The target was a eukaryotic glutaredoxin domain-containing protein.

Target sequence: MVFSKSYCPYCKATKTLLRDMNATFEVYELDKESDGSAIQDALEEISNQRTVPNVFIGQKHIGGNSDLQALKKTALPGMLQKANAL

Starting nanobody, numbered sequentially along the chain: EVQLVESGGGLVQPGGSLRLSCVGSGRTSGILAMGWYRQAPGQEPEFLARIAGRSRLEYADSVKGRFTISRDLAKSTVYLQMDYLKPEDTAVYYCNAFNLGLRRKAWGQGTQVTVSS

Structure prediction before any mutation:
Amino acid sequence: MVFSKSYCPYCKATKTLLRDMNATFEVYELDKESDGSAIQDALEEISNQRTVPNVFIGQKHIGGNSDLQALKKTALPGMLQKANAL
Amino acid sequence: EVQLVESGGGLVQPGGSLRLSCVGSGRTSGILAMGWYRQAPGQEPEFLARIAGRSRLEYADSVKGRFTISRDLAKSTVYLQMDYLKPEDTAVYYCNAFNLGLRRKAWGQGTQVTVSS
């Protein structure tokens, strides 16, 4: 699950990484949803991260784009497989 | 997945009160927000109230001061306390939930509230 804002370059980079890995993922565009601000507040409570992209795999908080990019050649494929996203 | 069941609707006199319940079942541990909407026949759905995380509350202006959303922290249950009910509050009331990992928000089947003499 990728919590995103439609205009954000780092959100685009995260989506591109996951797409290039052929991962199955859902996107929630906080700037386009009426509850976006409320959901962002809830995300900050559970993850300590208010920024986008805010990425969850198998309901586990992974982090932002830099966190995902750092994991792409190591743990990320295994995390995606465990979540049935590959 | 999450399944939601609303209850507590019925017929009530103007000025009266009702308390709606929305009980979640299934994979409820990832619920980020729950909310209440209503829809009268031939009308668009209307947002009423939302609780997100531990303490983020939102109310539509049309119900502020009369409706109170709350939750049971031990359960995936949200309540809507409705006071000073008016005939224009007559509608089917729906709850929804946002859960991590769901493609779409979960919705209940609705409960009828009728405010009439």
């Amino acid at each position: 699950m990728v919590f995103s804002k439609s205009y954000c370059p780092y959100c685009k980079a995260t989506k591109t990484l996951l797409r290039d890995m052929n991962a199955t993922f859902e996107v929630y565009e906080l700037d386009k949803e009426s509850d976006g601000s409320a959901i962002q507040d809830a995300l900050e409570e559970i993850s300590n991260q208010r920024t986008v992209p805010n990425v969850f795999i198998g309901q586990k908080h992974i982090g932002g784009n830099s966190d995902l990019q750092a994991l792409k050649k190591t743990a990320l494929p295994g995390m995606l497989q465990k979540a049935n996203a590959l | 997945e999450v399944q939601l069941v609303e209850s507590g609707g019925g017929l009530v006199q103007p000025g009266g009160s009702l308390r709606l319940s929305c009980v979640g079942s299934g994979r409820t541990s990832g619920i980020l927000a729950m909310g209440w909407y209503r829809q009268a026949p031939g009308q668009e759905p209307e947002f009423l109230a939302r609780i997100a995380g531990r303490s983020r509350l939102e109310y539509a202006d049309s119900v502020k001061g009369r409706f109170t959303i709350s939750r049971d922290l031990a359960k995936s249950t949200v309540y809507l306390q409705m006071d000073y009910l008016k005939p224009e509050d007559t509608a089917v009331y729906y709850c929804n939930a946002f859960n991590l990992g769901l493609r779409r928000k979960a919705w209940g089947q609705g409960t009828q509230v009728t405010v009439s003499s």

Nothing was measured in the lab: all structures were predicted, and each effect was judged from the modelled interface.

The first design carried p.Leu102Ser in CDR3 and was predicted to boost binding. Leucine had made no stable contact, whereas serine grazed target Met1 and Glu26. Next door, binder Arg103 moved its salt bridge from target Glu26 to Glu33 and gained backbone-mediated hydrogen bonds with Glu26 and Val27. The smaller, polar residue may have let the loop settle against this target strand. This design became the parent sequence, the base for further substitutions.

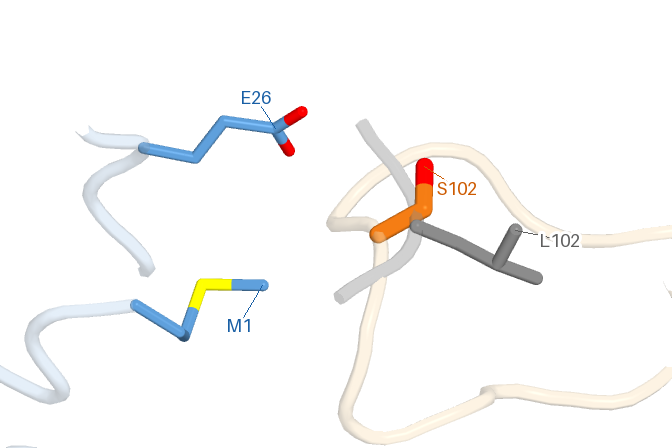
Position 102 with p.Leu102Ser beside target Met1 and Glu26, with the old side chain gray, the new one orange and target residues blue. The close-ups each come from a single predicted structure, whose polar contacts are dashed; only those that persist from model to model count as bonds in the text.

In CDR2, p.Gly53Phe was predicted to diminish binding. Glycine had only skimmed target Ala42 and Glu45, while the ring rested on both and on Ile46. However, binder Arg54 lost its backbone hydrogen bond to target Glu45, and binder Arg103 lost its links to target Val27 and Glu33. Extra packing on the helix apparently did not repay those polar bonds, and the substitution was dropped.

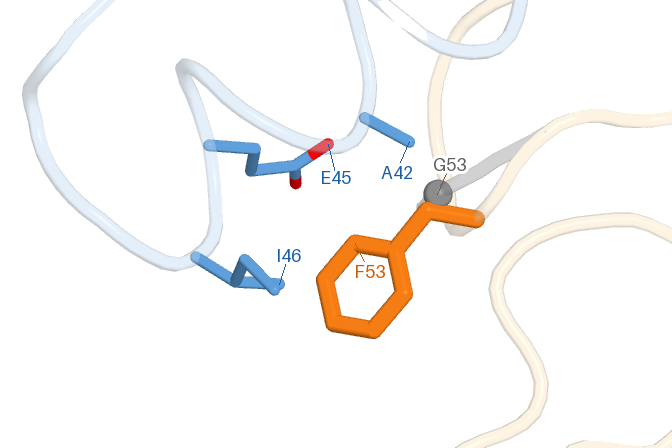
The p.Gly53Phe substitution with target Ala42, Glu45 and Ile46.

Pairing p.Ser55Phe with p.Arg103Trp diminished predicted binding. Binder position 55 just brushed target Glu45 either way. Trp103 still lay against target Glu26 but lacked arginine's hydrogen bonds, its packing on Tyr28 and its salt bridge to Glu33. Those losses were the likelier cause, though neither substitution was tested alone. Neither was kept.

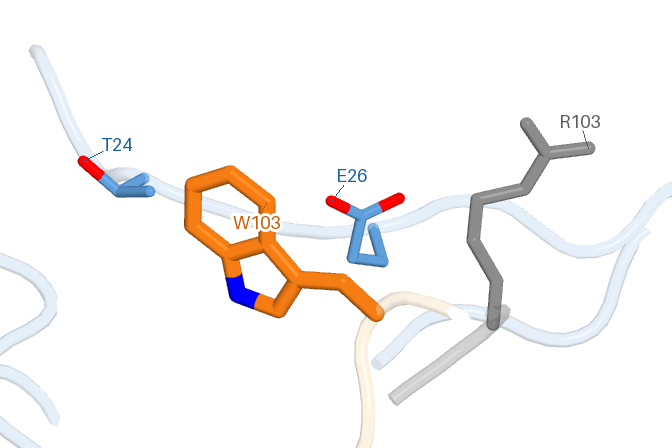
The p.Arg103Trp substitution with target Thr24 and Glu26, the old binder overlaid on the new pose.

With p.Leu100Thr, predicted binding stayed about the same. Threonine held leucine's contacts with target Phe3 and Phe56 but not with Gln59, while binder Leu32 picked up target Phe3 and binder Arg103 picked up target Met1. These shifts may have balanced out. The parent sequence retained leucine.

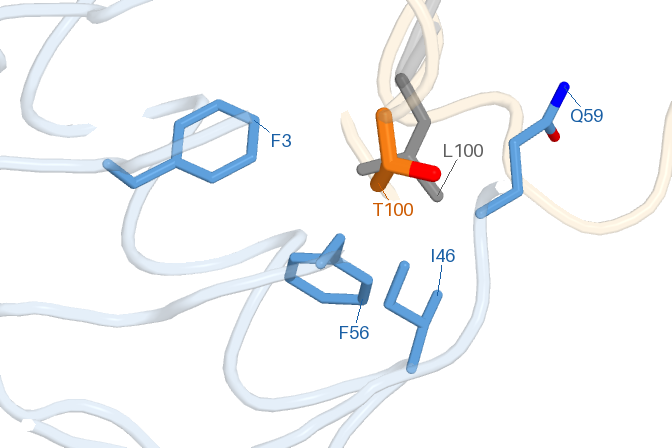
Position 100 with p.Leu100Thr among target Phe3, Ile46, Phe56 and Gln59.

A design combining p.Arg50Val and p.Gly53Ile was predicted to diminish binding. Valine still met target Asp35, without arginine's complementary charge, and isoleucine pressed on target Ala42 and Glu45. Binder Arg54 exchanged its backbone hydrogen bond to Glu45 for a salt bridge, and, among other shifts, binder Leu32 left target Ile39. Both designs with a bulky residue at 53 lost that hydrogen bond, suggesting crowding, although valine may have shared the blame. The pair was discarded.

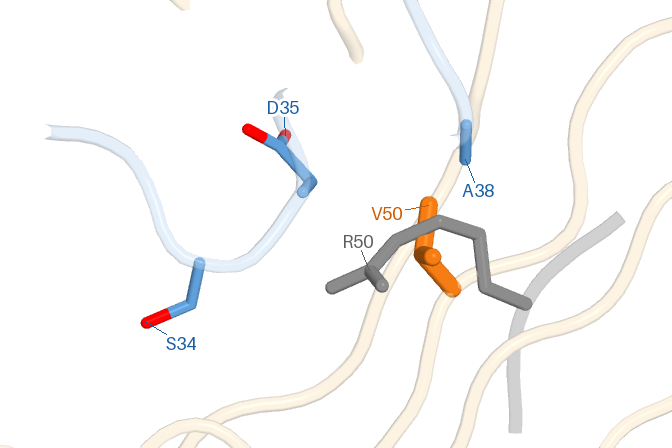
The p.Arg50Val substitution with target Ser34, Asp35 and Ala38.

Together, p.Ala33Thr and the reversion p.Ser102Leu diminished predicted binding. Threonine added only a glancing contact with target Asp35 to alanine's faint one with Ile39, and leucine grazed target Met1 but no longer Glu26. Despite some gains elsewhere, binder Leu32 lost target Ile39 and binder Arg103 lost its backbone hydrogen bond to Glu26. This fitted a supporting role for Ser102 without isolating it, and the parent sequence stood.

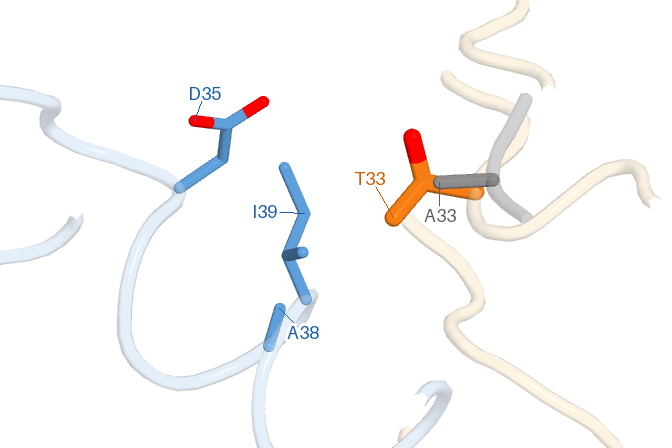
Position 33 with p.Ala33Thr near target Asp35, Ala38 and Ile39.

The CDR3 substitution p.Gly101Ile was predicted to leave binding essentially unchanged. Glycine had lightly touched target Met1 and Glu26, and isoleucine leaned on Gln59 instead. There seemed to be room for a branched side chain but little reward for placing it against a polar residue. Glycine stayed.

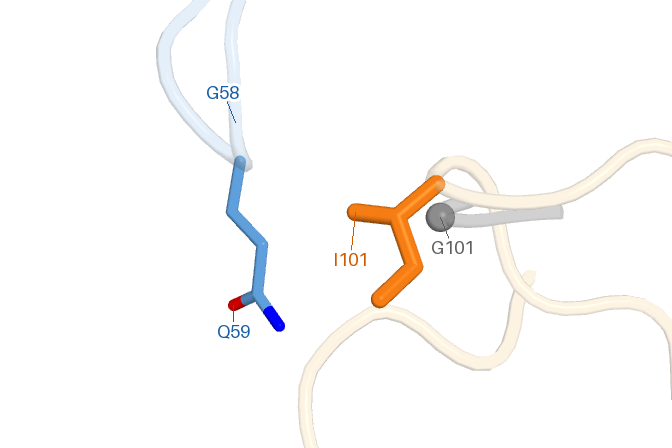
The p.Gly101Ile substitution with target Gly58 and Gln59.

Introducing p.Phe98Ile with p.Arg103Val was predicted to diminish binding. Ile98 kept target Tyr28 and Ile39 but lost Phe3. Val103 lay along target Met1, Glu26, Val27 and Tyr28 and preserved the backbone hydrogen bond to Glu26, while giving up the bond to Val27 and the Glu33 salt bridge. The lost polar contacts or the two β-branched side chains could have been responsible. Neither substitution was carried forward.

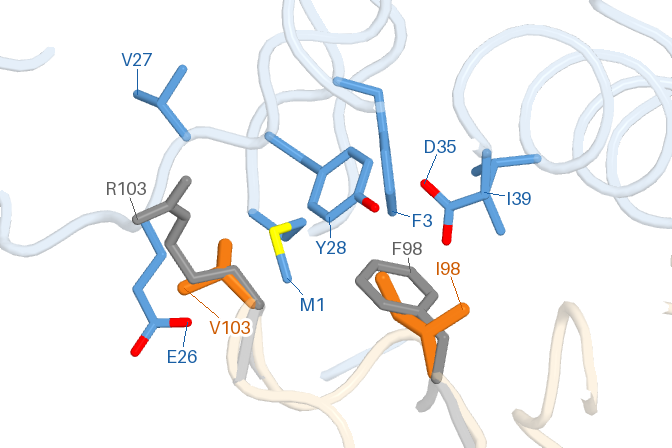
Substitutions p.Arg103Val and p.Phe98Ile with target Met1, Phe3, Glu26, Val27, Tyr28, Asp35 and Ile39.

On its own, p.Ala52Val was predicted to diminish binding sharply. Both side chains sat against target Ala38, but with valine, binder Arg56 lost its hydrogen bond to target Ser37. In CDR3, Leu100 traded target Gln59 for Ile46, and Asn99 gained a hydrogen bond to Gln59. The space against the helix was probably too tight for two more methyl groups, and alanine remained.

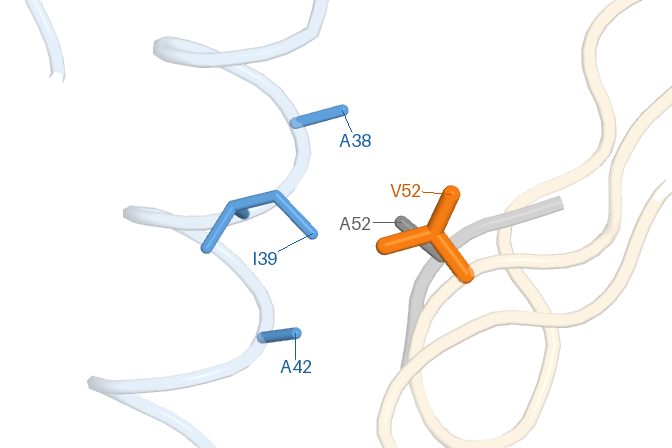
Position 52 with p.Ala52Val beside target Ala38, Ile39 and Ala42.

The combination of p.Ala33Ile and p.Arg56Gly greatly diminished predicted binding. The binder could not be placed reliably, so no new contacts could be read. In the parent sequence, Arg56 had hydrogen-bonded to target Ser37, rested on Ala38 and formed a salt bridge with Asp41, while Ala33 had just reached target Ile39. Removing arginine was a plausible cause, but so was added bulk at 33. The design was set aside.

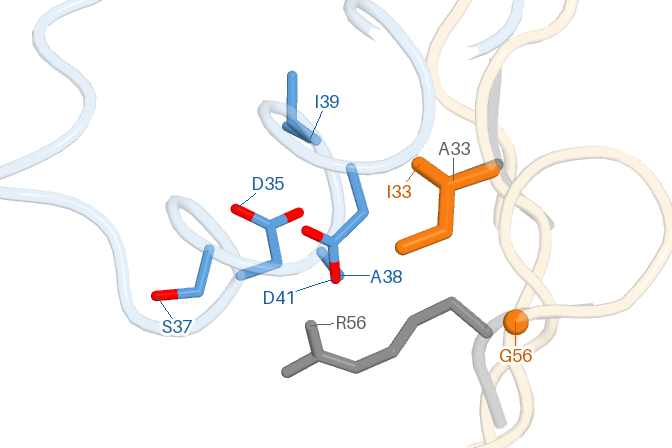
Substitutions p.Arg56Gly and p.Ala33Ile with target Asp35, Ser37, Ala38, Ile39 and Asp41.

A design with p.Asn99Ser and p.Arg103Ser was predicted to boost binding. Binder position 99 swapped a faint contact with target Gln59 for one with Met1. Ser103 gave up arginine's contacts with target Val27, Tyr28 and Glu33, but nestled against Met1 and Glu26, kept the backbone hydrogen bond to Glu26 and added another hydrogen bond to it. A short hydroxyl side chain may have suited this strand, though the credit belonged to the pair. Both entered the parent sequence.

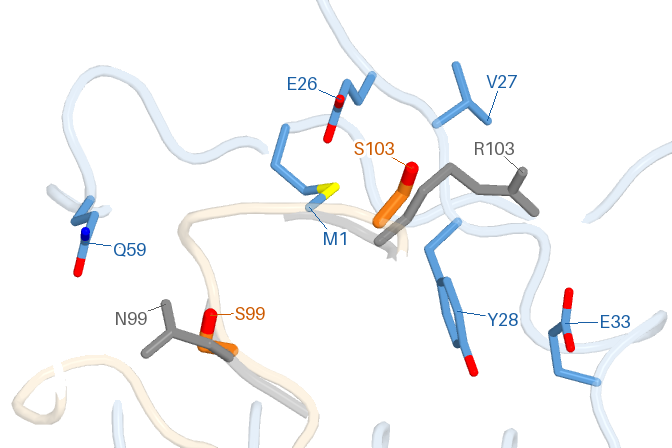
Substitutions p.Arg103Ser and p.Asn99Ser with target Met1, Glu26, Val27, Tyr28, Glu33 and Gln59.

In CDR2, p.Arg56Ser plus p.Glu58Ile was predicted to diminish binding severely. No trustworthy pose emerged. Binder Glu58 had only skimmed target Ala38, whereas Arg56 had engaged Ser37, Ala38 and Asp41. Serine could supply neither arginine's reach nor its charge, which again implicated position 56 without isolating it. Both substitutions were dropped.

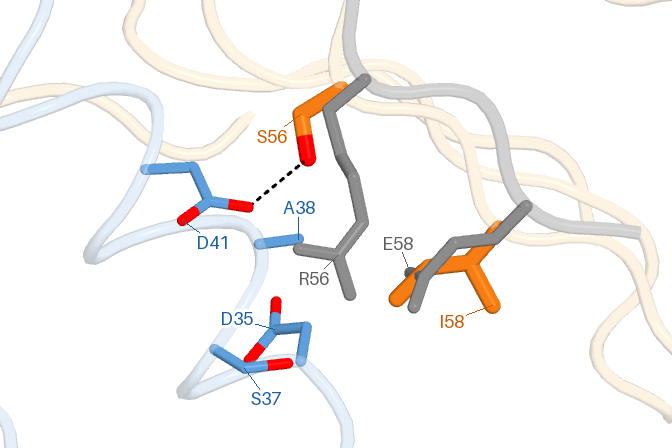
Substitutions p.Arg56Ser and p.Glu58Ile with target Asp35, Ser37, Ala38 and Asp41.

The single substitution p.Ser99Tyr strongly diminished predicted binding. Serine had grazed target Met1, tyrosine found no lasting partner, and binder Ser103 lost its packing on Met1. These small contact changes did not explain so large an effect. Ser99 was retained.

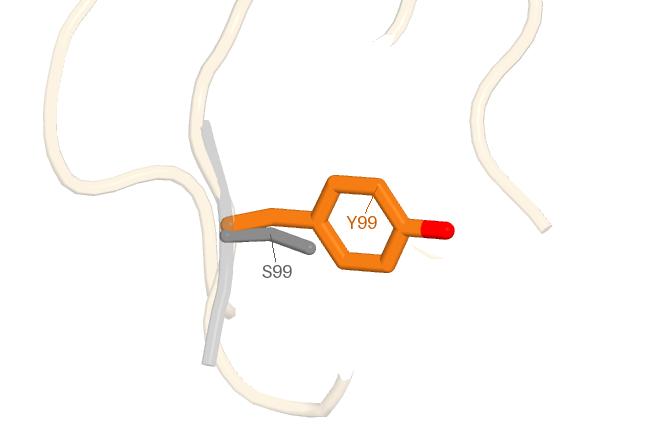
The p.Ser99Tyr substitution, with no target residue near enough to draw.

Restoring two starting residues through p.Ser102Leu and p.Ser103Arg was predicted to diminish binding greatly. Leu102 lost serine's light contacts, and Arg103 made a salt bridge to target Glu26 in place of two hydrogen bonds. Binder Leu100 also left target Gln59, and binder Lys105 lost a hydrogen bond to target Tyr28. Close hydrogen bonding to Glu26 appeared to matter more than matching its charge. The serines stayed.

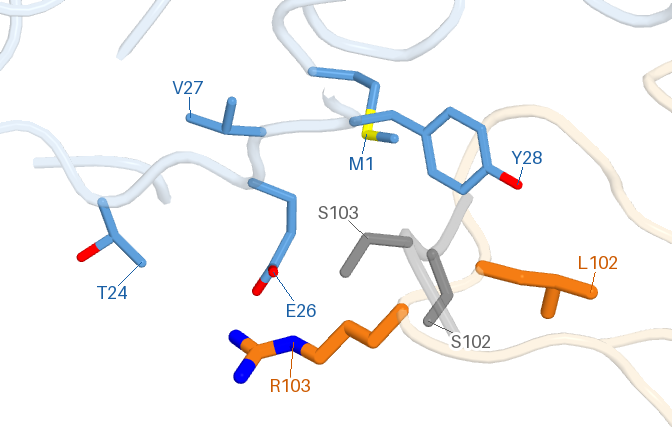
Substitutions p.Ser103Arg and p.Ser102Leu with target Met1, Thr24, Glu26, Val27 and Tyr28.

When p.Leu32Phe was combined with p.Ser103Leu, predicted binding diminished steeply. The complex was too uncertain to interpret. Binder Leu32 had fitted among target Phe3, Ile39, Ala42, Leu43 and Ile46, where a rigid ring may have been too large, and leucine at 103 had no hydroxyl to offer target Glu26. Either could have accounted for the result, and neither was kept.

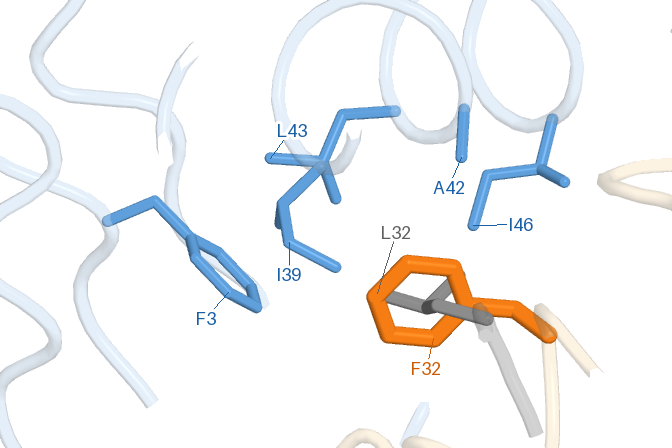
Position 32 with p.Leu32Phe among target Phe3, Ile39, Ala42, Leu43 and Ile46.

In CDR3, p.Phe98Leu was predicted to boost binding. Leucine kept target Tyr28 and Ile39 but lost Phe3, and binder Lys105 lost its hydrogen bond to Tyr28, so the contacts did not explain the gain. Isoleucine had reached the same partners in a poorer design, but it differed in shape and had come with p.Arg103Val. Leu98 joined the parent sequence.

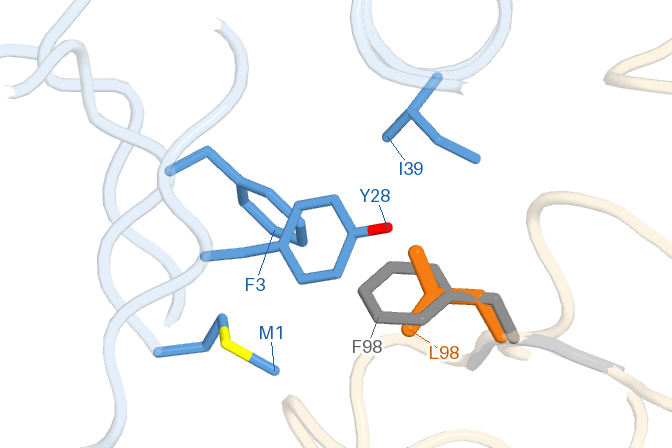
The p.Phe98Leu substitution with target Met1, Phe3, Tyr28 and Ile39.

This design was the best overall. Together, p.Phe98Leu, p.Asn99Ser, p.Leu102Ser and p.Arg103Ser were predicted to boost binding far above the start, with a confidently modelled interface.

Final sequence: EVQLVESGGGLVQPGGSLRLSCVGSGRTSGILAMGWYRQAPGQEPEFLARIAGRSRLEYADSVKGRFTISRDLAKSTVYLQMDYLKPEDTAVYYCNALSLGSSRKAWGQGTQVTVSS

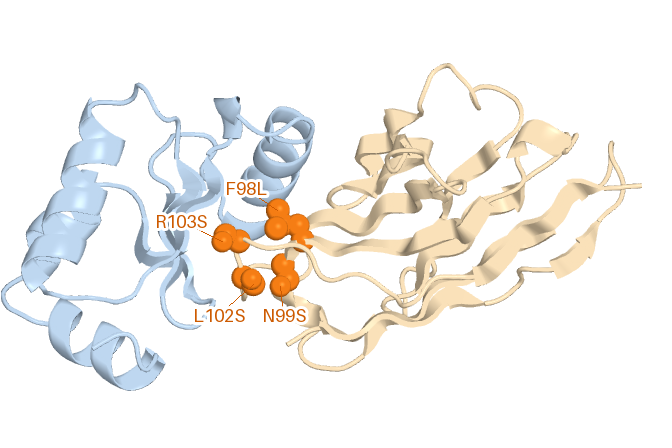
The whole final complex, with the target pale blue, the binder pale orange and side chains that differ from the start as orange spheres.

The predictions favored medium-sized aliphatic side chains on the target's hydrophobic surface: binder Leu32 against Phe3, Ile39, Ala42, Leu43 and Ile46, binder Leu98 against Tyr28 and Ile39, and binder Leu100, where threonine was tolerated, against Phe3 and Phe56. Polar contacts surrounded this core. Binder Arg56 held target Ser37 and Asp41, binder Arg50 and Lys105 met target Asp35, and the backbone of binder Arg54 bonded to target Glu45. Near target Met1 and Glu26, the predictions favored small polar residues at binder positions 99, 102 and 103, with Ser103 hydrogen-bonded to Glu26.

They disfavored added bulk at binder Ala52 and Gly53, tyrosine at 99 and leucine at 102. Designs that replaced Arg56, enlarged Leu32 or Ala33, or made position 103 hydrophobic also fared worse, though that evidence came only from paired substitutions.